Engineer: The target is holin from Staphylococcus chromogenes: MAKKDNSTLSAVSFVLSSATVAIDSYNESQFNNKNKQLNYLSLGIGVSDMLLDFYLTFGAKSGIAKAWSLLSLGRQLKASLERYKTIKAS

The starting antibody Fv, numbered sequentially along each chain, is: VH: QVQLVESGPGRVKPSQTLSLTCTVSGDSIISGTFLWNWIRQPAGKELEWIGRINKSGFALYNPSLKSRVTISVDRSKNEFSLTLNSVTAADTAVYFCGREDVVKNEIYWGQGTLVTVSS VL: AIQMTQSPSTLSASVGDRVTITCRASQDVDDDLAWYQQKPGKAPKLLIYDADNLASGVPTRFSGSGSGTEFTLTISSLQPDDFASYYCQQDYDYVTFGRGTKVEIK

A model of the two together, with the target as the first chain:
């Protein structure tokens, strides 16, 4: 596994991840997960963090493993889109 | 100090679904750049990598198992899990979870849990 | 998939012996090769990462070398604690392990 020093980006990812946990916990405890604006905020932060985490985790991978990782990213992006549609329809 | 503990049923009947959970303590799933792995080892046989997942839910699976396997992460419980469908006796093994630190080039394994597939 | 061929499968040695274990990849894996030690009933322990880097807390009698398709783990002077099974692992294209080498007391 190739070494890559992205300590600033790793700290950003930790903050984004922590924010989604905090937002989701607050939405659950106070609104039974029904607060639409908190759901949108969590989704937006979550997608940003997912893309950053993909770069940090797999950006140094090459060849066939990287190609399969990109296919799996497509599936994750589709799942995010479906969550967006669910929030919008609620 | 980080600890990883595998839990789940010790016995699963053929054709059923094997489900395992890895509980992470002493550190957080979200605190670093980690890949969360499942590996298994049948008695007296080689290690087999099952797959890995990051904190955002992006998973990569061993192609030989991909049709039957799902790995997921629960950030609020600080856990990640393995689901293996349609098990047979060939799935009998010790199952390990592991934390791979991509930045520090460190890997830490749980103690392992034996899962037996039998009627 | 990348196959890892490890030799020998079993090795008998005495304390103080120099032990060499080899691992051949079916295709070029650059230096994405790790070595693990495993004792019965225990999880594997990382010894060497990226072919030749000693993991934290691992004794200096362990060393790794090689790149591409040929890799070697060397124990310069075997100690009683070193009787175990050893595995190589590539992480270049998915993850695969060698079949292991059991180091036994002679």
């Amino acid at each position: 596994m190739a070494k890559k020093d992205n300590s600033t980006l790793s700290a950003v990812s930790f903050v984004l991840s922590s924010a989604t946990v905090a937002i989701d916990s607050y939405n659950e405890s106070q609104f039974n997960n029904k607060n639409k604006q908190l759901n949108y905020l969590s989704l937006g932060i979550g997608v940003s963090d997912m893309l950053l985490d993909f770069y940090l985790t797999f950006g140094a991978k090459s060849g066939i493993a990287k190609a399969w990782s990109l296919l799996s990213l497509g599936r994750q992006l589709k799942a995010s889109l479906e969550r967006y549609k669910t929030i919008k329809a609620s | 100090q980080v600890q990883l503990v595998e839990s789940g049923p010790g016995r699963v009947k053929p054709s059923q679904t094997l489900s395992l959970t890895c509980t992470v303590s002493g550190d957080s799933i979200i605190s670093g750049t980690f890949l969360w792995n499942w590996i298994r080892q049948p008695a007296g046989k080689e290690l087999e990598w099952i797959g890995r997942i990051n904190k955002s839910g992006f998973a990569l699976y061993n192609p030989s198992l991909k049709s039957r396997v799902t790995i997921s992460v629960d950030r609020s419980k600080n856990e990640f899990s393995l689901t293996l469908n349609s098990v047979t006796a060939a799935d009998t093994a010790v199952y390990f979870c592991g934390r791979e630190d991509v930045v520090k080039n460190e890997i830490y394994w749980g103690q392992g849990t034996l899962v037996t597939v039998s009627s | 998939a990348i196959q890892m061929t490890q030799s020998p499968s079993t090795l008998s040695a005495s304390v103080g012996d120099r032990v060499t274990i080899t691992c051949r990849a079916s295709q070029d894996v650059d230096d994405d090769l790790a070595w693990y030690q495993q004792k019965p009933g225990k999880a594997p322990k990382l010894l060497i990462y990226d072919a030749d880097n000693l993991a934290s807390g691992v004794p200096t009698r362990f060393s790794g070398s090689g790149s591409g398709t040929e890799f070697t783990l060397t124990i310069s002077s075997l100690q009683p604690d070193d009787f175990a099974s050893y595995y190589c692992q590539q992480d270049y294209d998915y993850v695969t392990f060698g079949r292991g080498t059991k180091v036994e007391i002679k």

Analyst: All structures and binding effects discussed here are inferred by computation, not measured.

Engineer: The first mutation is H:S31V, in the heavy chain's CDR-H1 loop, where H:Ser31 rests against target Phe14. What happens?

Analyst: Predicted binding is essentially unchanged, so the starting design remains the parent sequence. Valine also meets target Phe14. The pose shifts, and H:Ile30 trades target Phe14 and Ser17 for Val21, so gains and losses may cancel.

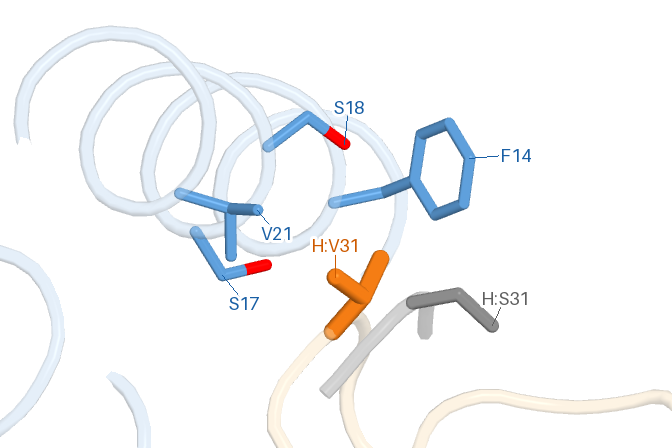
H:S31V near target Phe14, Ser17 and Val21, with the old binder laid onto the new pose, the old side chain gray, the new one orange and target residues blue. Each close-up shows one of several predicted models, with close polar atoms joined by dashes; the text follows the consensus of the predictions, so the two can differ.

Engineer: H:Thr33 hydrogen-bonds to target Ser10 and touches target Leu56. What does H:T33V do?

Analyst: It scores about level with the parent sequence and is not kept. Valine loses the hydrogen bond but, being similar in shape, touches both residues. The hydroxyl seems dispensable in this pose.

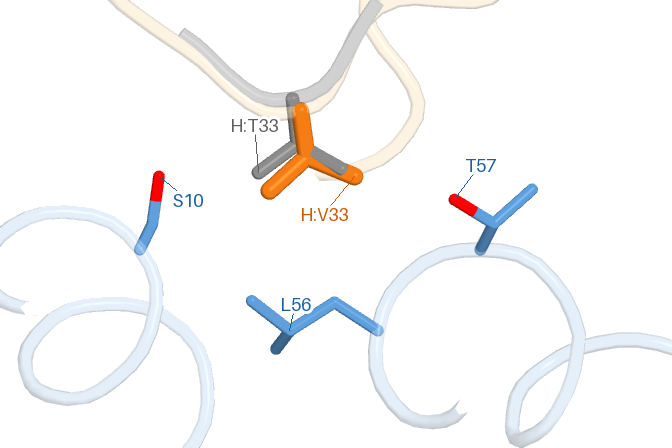
H:T33V beside target Ser10, Leu56 and Thr57.

Engineer: In the same loop, H:Leu35 lies against target Thr57. How does H:L35F fare?

Analyst: Predicted binding is improved, and this design becomes the parent sequence. Phenylalanine keeps target Thr57 and also reaches target Phe58 and Lys61, so the broader ring probably covers this patch better. Elsewhere, light-chain L:Asp50 gains a salt bridge to target Lys3.

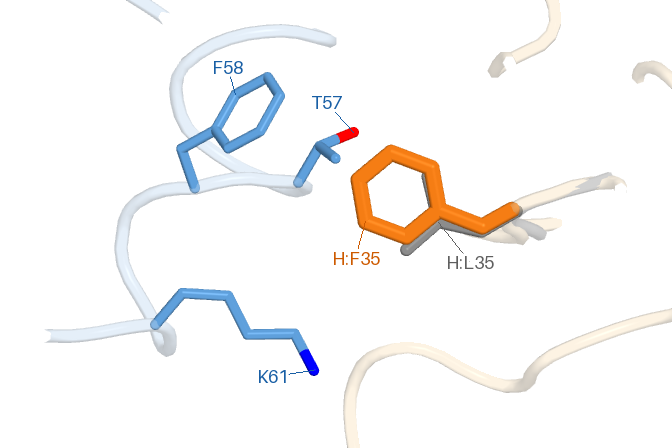
H:L35F with target Thr57, Phe58 and Lys61.

Engineer: In CDR-L3, L:Asp91 forms a salt bridge with target Lys61, and L:Tyr92 covers target Ser62 and Gly63. What about L:D91N with L:Y92S?

Analyst: The pair is expected to reduce affinity and is dropped. A backbone hydrogen bond replaces the salt bridge, serine only grazes target Ser62 and Ala65, and L:Tyr94 loses its hydrogen bond to target Trp68. The missing charge, the missing ring or both could be responsible.

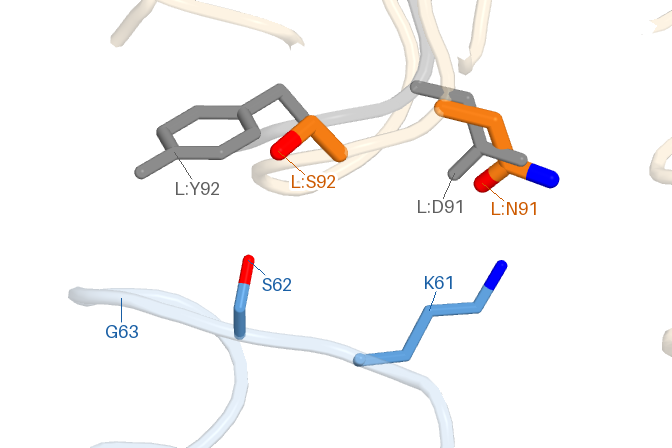
L:D91N and L:Y92S near target Lys61, Ser62 and Gly63.

Engineer: Next come H:F58Y and L:Y94H. H:Phe58, in CDR-H2, sits among target Met50, Phe54, Phe58, Ser72, Leu73 and Gln76, while L:Tyr94 touches and hydrogen-bonds to target Trp68.

Analyst: This design scores below the parent sequence, which stands. The new tyrosine keeps those neighbors and bonds to the backbone of target Met50. Histidine still touches target Trp68 but loses the hydrogen bond, and the bridge to target Lys3 goes too. These losses, or the cost of burying a hydroxyl, may outweigh the new bond.

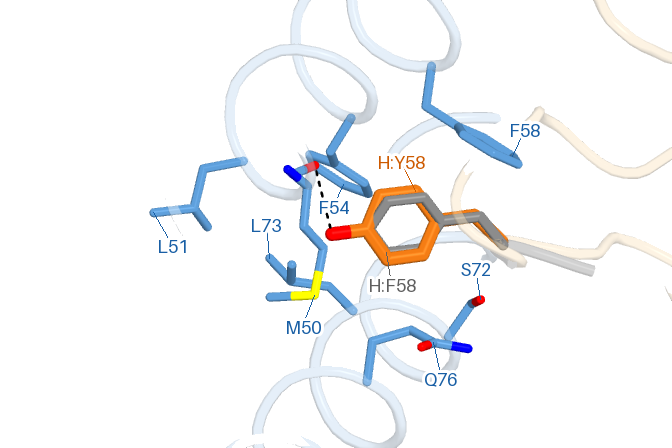
H:F58Y among target Met50, Phe54, Phe58, Leu73 and Gln76.

Engineer: With H:Phe35 in place, H:Ser31 still touches target Phe14. What does H:S31V do here?

Analyst: Predicted binding is reduced, so serine stays. Valine keeps the contact with target Phe14, and L:Asp32 gains a salt bridge to target Lys3. The contacts do not explain the decline.

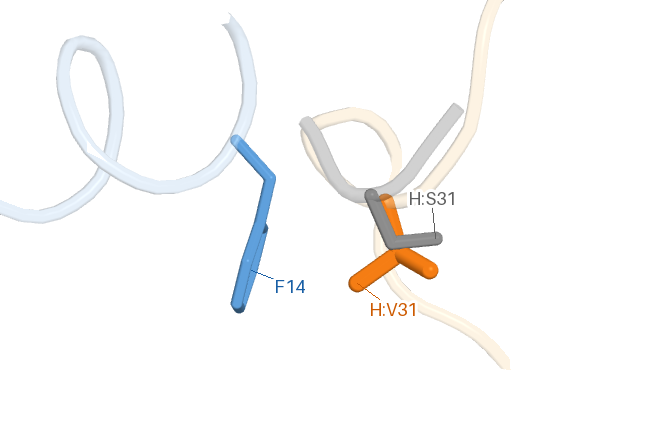
H:S31V beside target Phe14.

Engineer: And H:S31L with H:K55Q? H:Ser31 meets target Phe14, while H:Lys55 in CDR-H2 hydrogen-bonds to target Ser13 and Ser17 and lies against target Asp53.

Analyst: The design scores far below the parent sequence and is discarded. It cannot be placed reliably on the target, so its contacts are unknown. Removing a positive charge near an aspartate could hurt, as could the bulkier leucine.

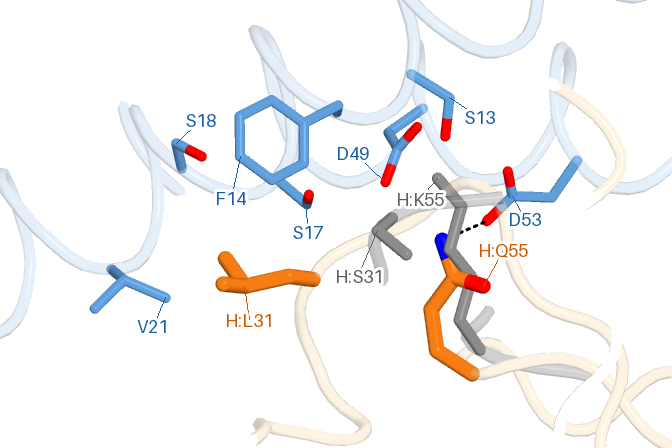
H:S31L and H:K55Q near target Ser13, Phe14, Ser17, Asp49 and Asp53.

Engineer: What about H:K55R alone, replacing that lysine beside target Ser13, Ser17 and Asp53?

Analyst: Predicted binding is greatly reduced, and the mutation is not adopted. No dependable pose emerges. Arginine preserves the charge, so charge alone appears insufficient in this sequence.

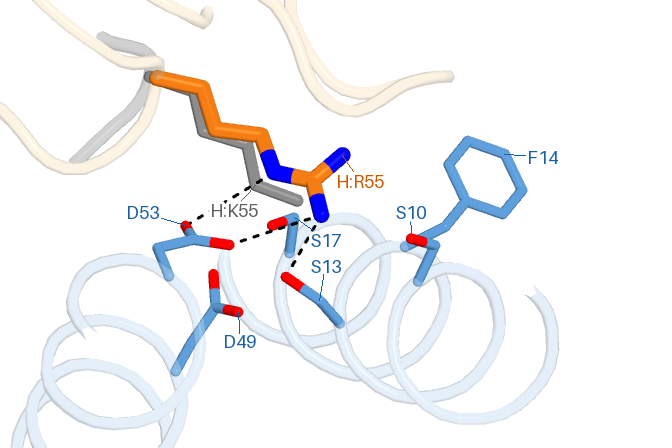
H:K55R with target Ser13, Ser17, Asp49 and Asp53.

Engineer: H:Ile30 contacts target Phe14, Ser17 and Ser18, and H:Gly57 just brushes target Gln76. How do H:I30S and H:G57T do together?

Analyst: They are expected to reduce affinity sharply and are left behind. The model finds no trustworthy placement. Glycine allows backbone shapes that threonine resists, so CDR-H2 might be distorted, but the two mutations cannot be separated here.

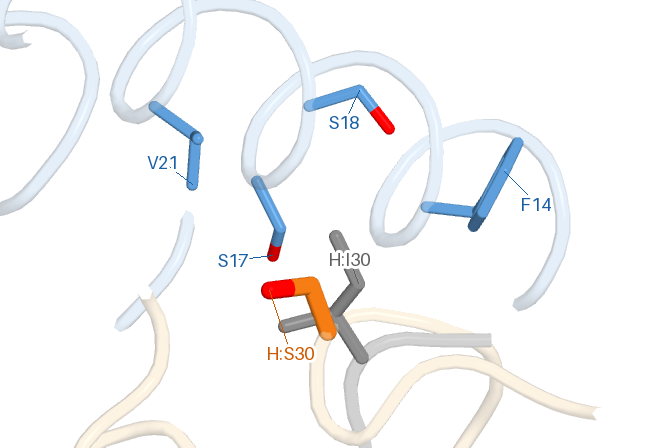
H:I30S near target Phe14, Ser17, Ser18 and Val21.

Engineer: H:S31W puts an aromatic side chain where serine meets target Phe14. What follows?

Analyst: It scores far below the parent sequence, which is retained. Tryptophan touches target Ala11 and Phe14, but the pose shifts. H:Thr33 loses its bond to target Ser10, and H:Phe35 leaves target Thr57 and Phe58. Fitting the large ring probably displaces the rest of the loop.

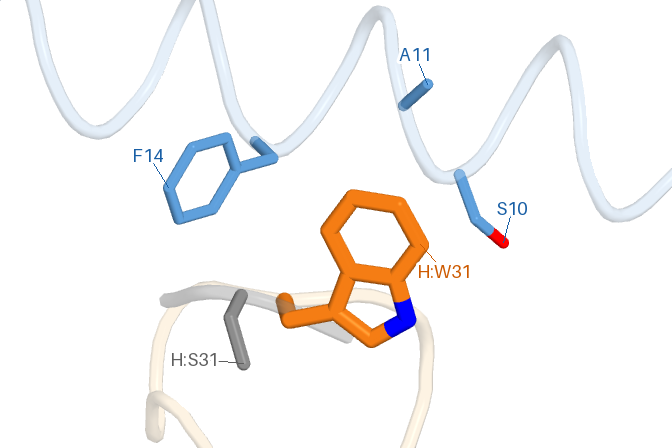
H:S31W beside target Ser10, Ala11 and Phe14.

Engineer: Now take H:S31V with H:K55R. The serine touches target Phe14, and the lysine meets target Ser13, Ser17 and Asp53.

Analyst: Together they are expected to enhance affinity, and both enter the parent sequence, although each alone scores lower in the same background. In a shifted pose, arginine forms salt bridges with target Asp49 and Asp53 and a hydrogen bond with target Ser17, while valine stays on target Phe14. The pair plausibly favors an arrangement in which arginine's broad charged group can span both acids.

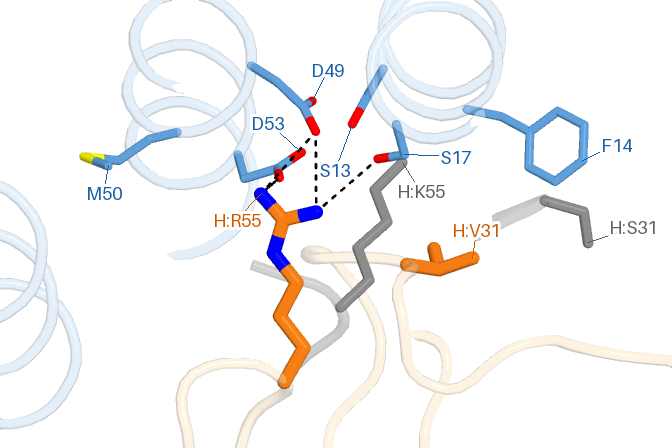
H:S31V and H:K55R with target Phe14, Ser17, Asp49 and Asp53.

Engineer: Next door, H:Ser56 rests on target Gln76. What does H:S56I give?

Analyst: Predicted binding is strongly reduced, so serine remains. With no reliable pose, the reason is uncertain, but a bulky, branched hydrocarbon may fit poorly at this polar spot.

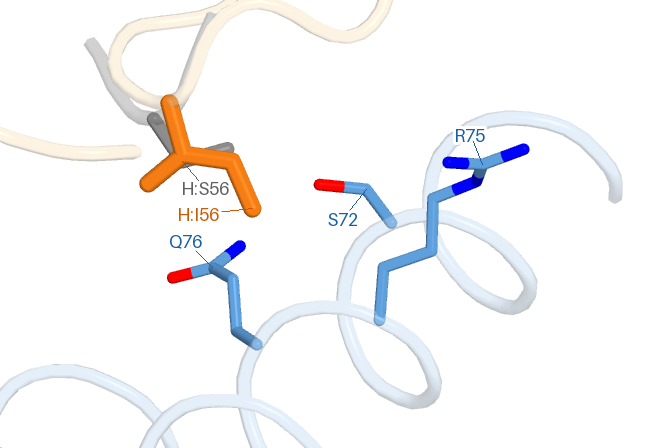
H:S56I laid onto the earlier design's pose, near target Ser72, Arg75 and Gln76.

Engineer: H:Phe35 now touches target Thr57, Lys61 and Trp68. What happens when H:F35L brings back leucine?

Analyst: The design scores far below the parent sequence, and phenylalanine is kept. Leucine touches target Thr57 and Phe58 but not Lys61 or Trp68. The pose moves, taking H:Thr33 off target Asp53 and Thr57. Phenylalanine is thus favored in both backgrounds, suggesting that its ring helps seat the loop.

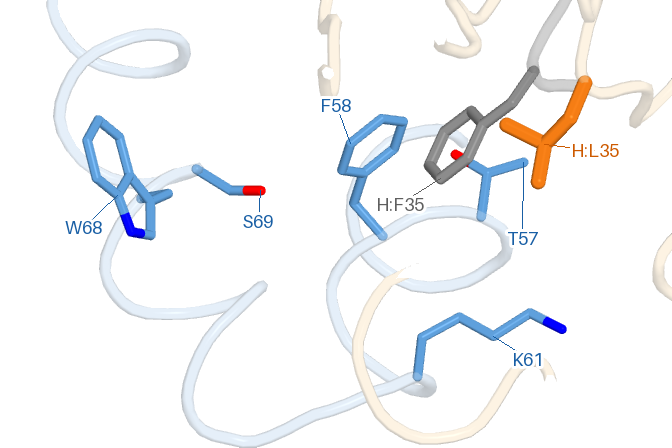
H:F35L among target Thr57, Phe58, Lys61 and Trp68.

Engineer: H:Ile30 now lies against target Ser17 and Val21. How does H:I30G fare?

Analyst: Predicted binding is improved, making this the parent sequence. Glycine hardly reaches those residues, but H:Val31 gains target Ser18, the H:Gly32 backbone bonds to target Ser17, and H:Thr33 bonds to target Asp53 while leaving target Leu56 and Thr57. Less bulk or more backbone freedom may let the loop settle against the helix.

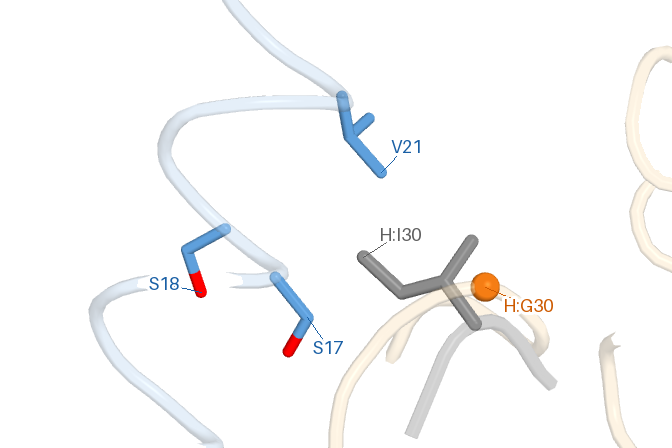
H:I30G beside target Ser17, Ser18 and Val21.

Engineer: H:Val31 contacts target Phe14, Ser17, Ser18 and Val21, and H:Leu60 in CDR-H2 contacts target Ile64 and Trp68. What about H:V31L with H:L60S?

Analyst: That combination is expected to reduce affinity greatly and is not carried forward. It has no credible pose. Leucine may crowd the helix, or serine may give up useful hydrophobic contact, but neither effect is isolated.

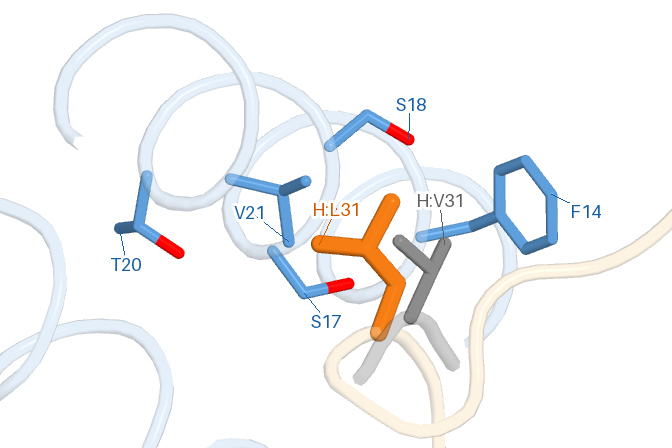
H:V31L laid onto the earlier design's pose, near target Phe14, Ser17, Ser18 and Val21.

Engineer: And H:V31G, at the same site against target Phe14, Ser17, Ser18 and Val21?

Analyst: It scores far below the parent sequence, so valine stays. Glycine only skims target Phe14 and Ser17, and both H:Gly32 and H:Arg55 lose their hydrogen bonds to target Ser17. Valine probably supplies packing while also steadying those bonds.

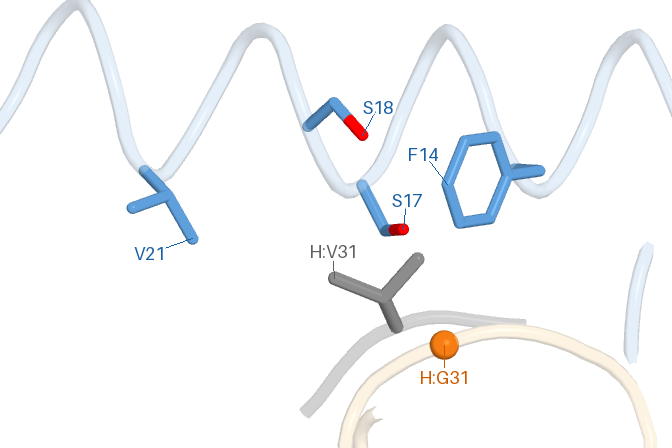
H:V31G with target Phe14, Ser17, Ser18 and Val21.

Engineer: Which design is best overall?

Analyst: The one carrying H:I30G, H:S31V, H:L35F and H:K55R. It scores far above the start, and its interface is modelled with confidence: VH: QVQLVESGPGRVKPSQTLSLTCTVSGDSIGVGTFFWNWIRQPAGKELEWIGRINRSGFALYNPSLKSRVTISVDRSKNEFSLTLNSVTAADTAVYFCGREDVVKNEIYWGQGTLVTVSS VL: AIQMTQSPSTLSASVGDRVTITCRASQDVDDDLAWYQQKPGKAPKLLIYDADNLASGVPTRFSGSGSGTEFTLTISSLQPDDFASYYCQQDYDYVTFGRGTKVEIK

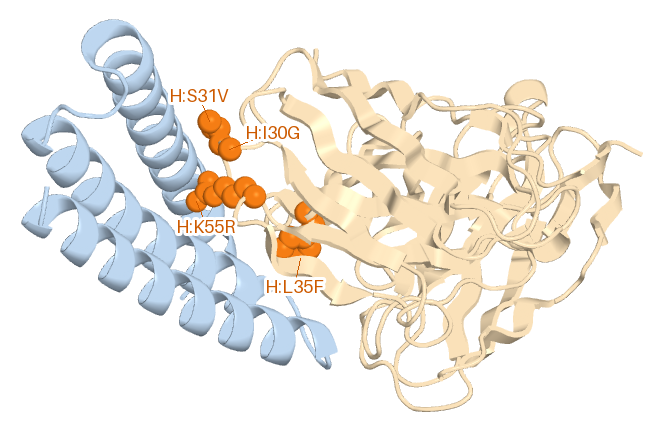
The whole final complex, with the target pale blue, the binder pale orange and side chains that differ from the start as orange spheres.

Engineer: What does this target want from a binder?

Analyst: The predictions favor compact, hydrophobic H:Val31 on the target helix between Phe14 and Val21, paired with positively charged H:Arg55 across target Asp49 and Asp53. They also favor aromatic H:Phe35 against target Thr57, Lys61 and Trp68 and, with these in place, tiny H:Gly30.

The modelled interface also uses hydrophobic H:Phe58 and H:Leu60 around target Trp68, acidic H:Glu100 and L:Asp91 at target Lys61, and L:Tyr92 and L:Tyr94 along target Ser62 to Ile64, though their individual contributions are not isolated.

The predictions disfavor tryptophan or glycine in place of H:Val31, leucine in place of H:Phe35, isoleucine in place of H:Ser56, and introducing either H:S31V or H:K55R without the other.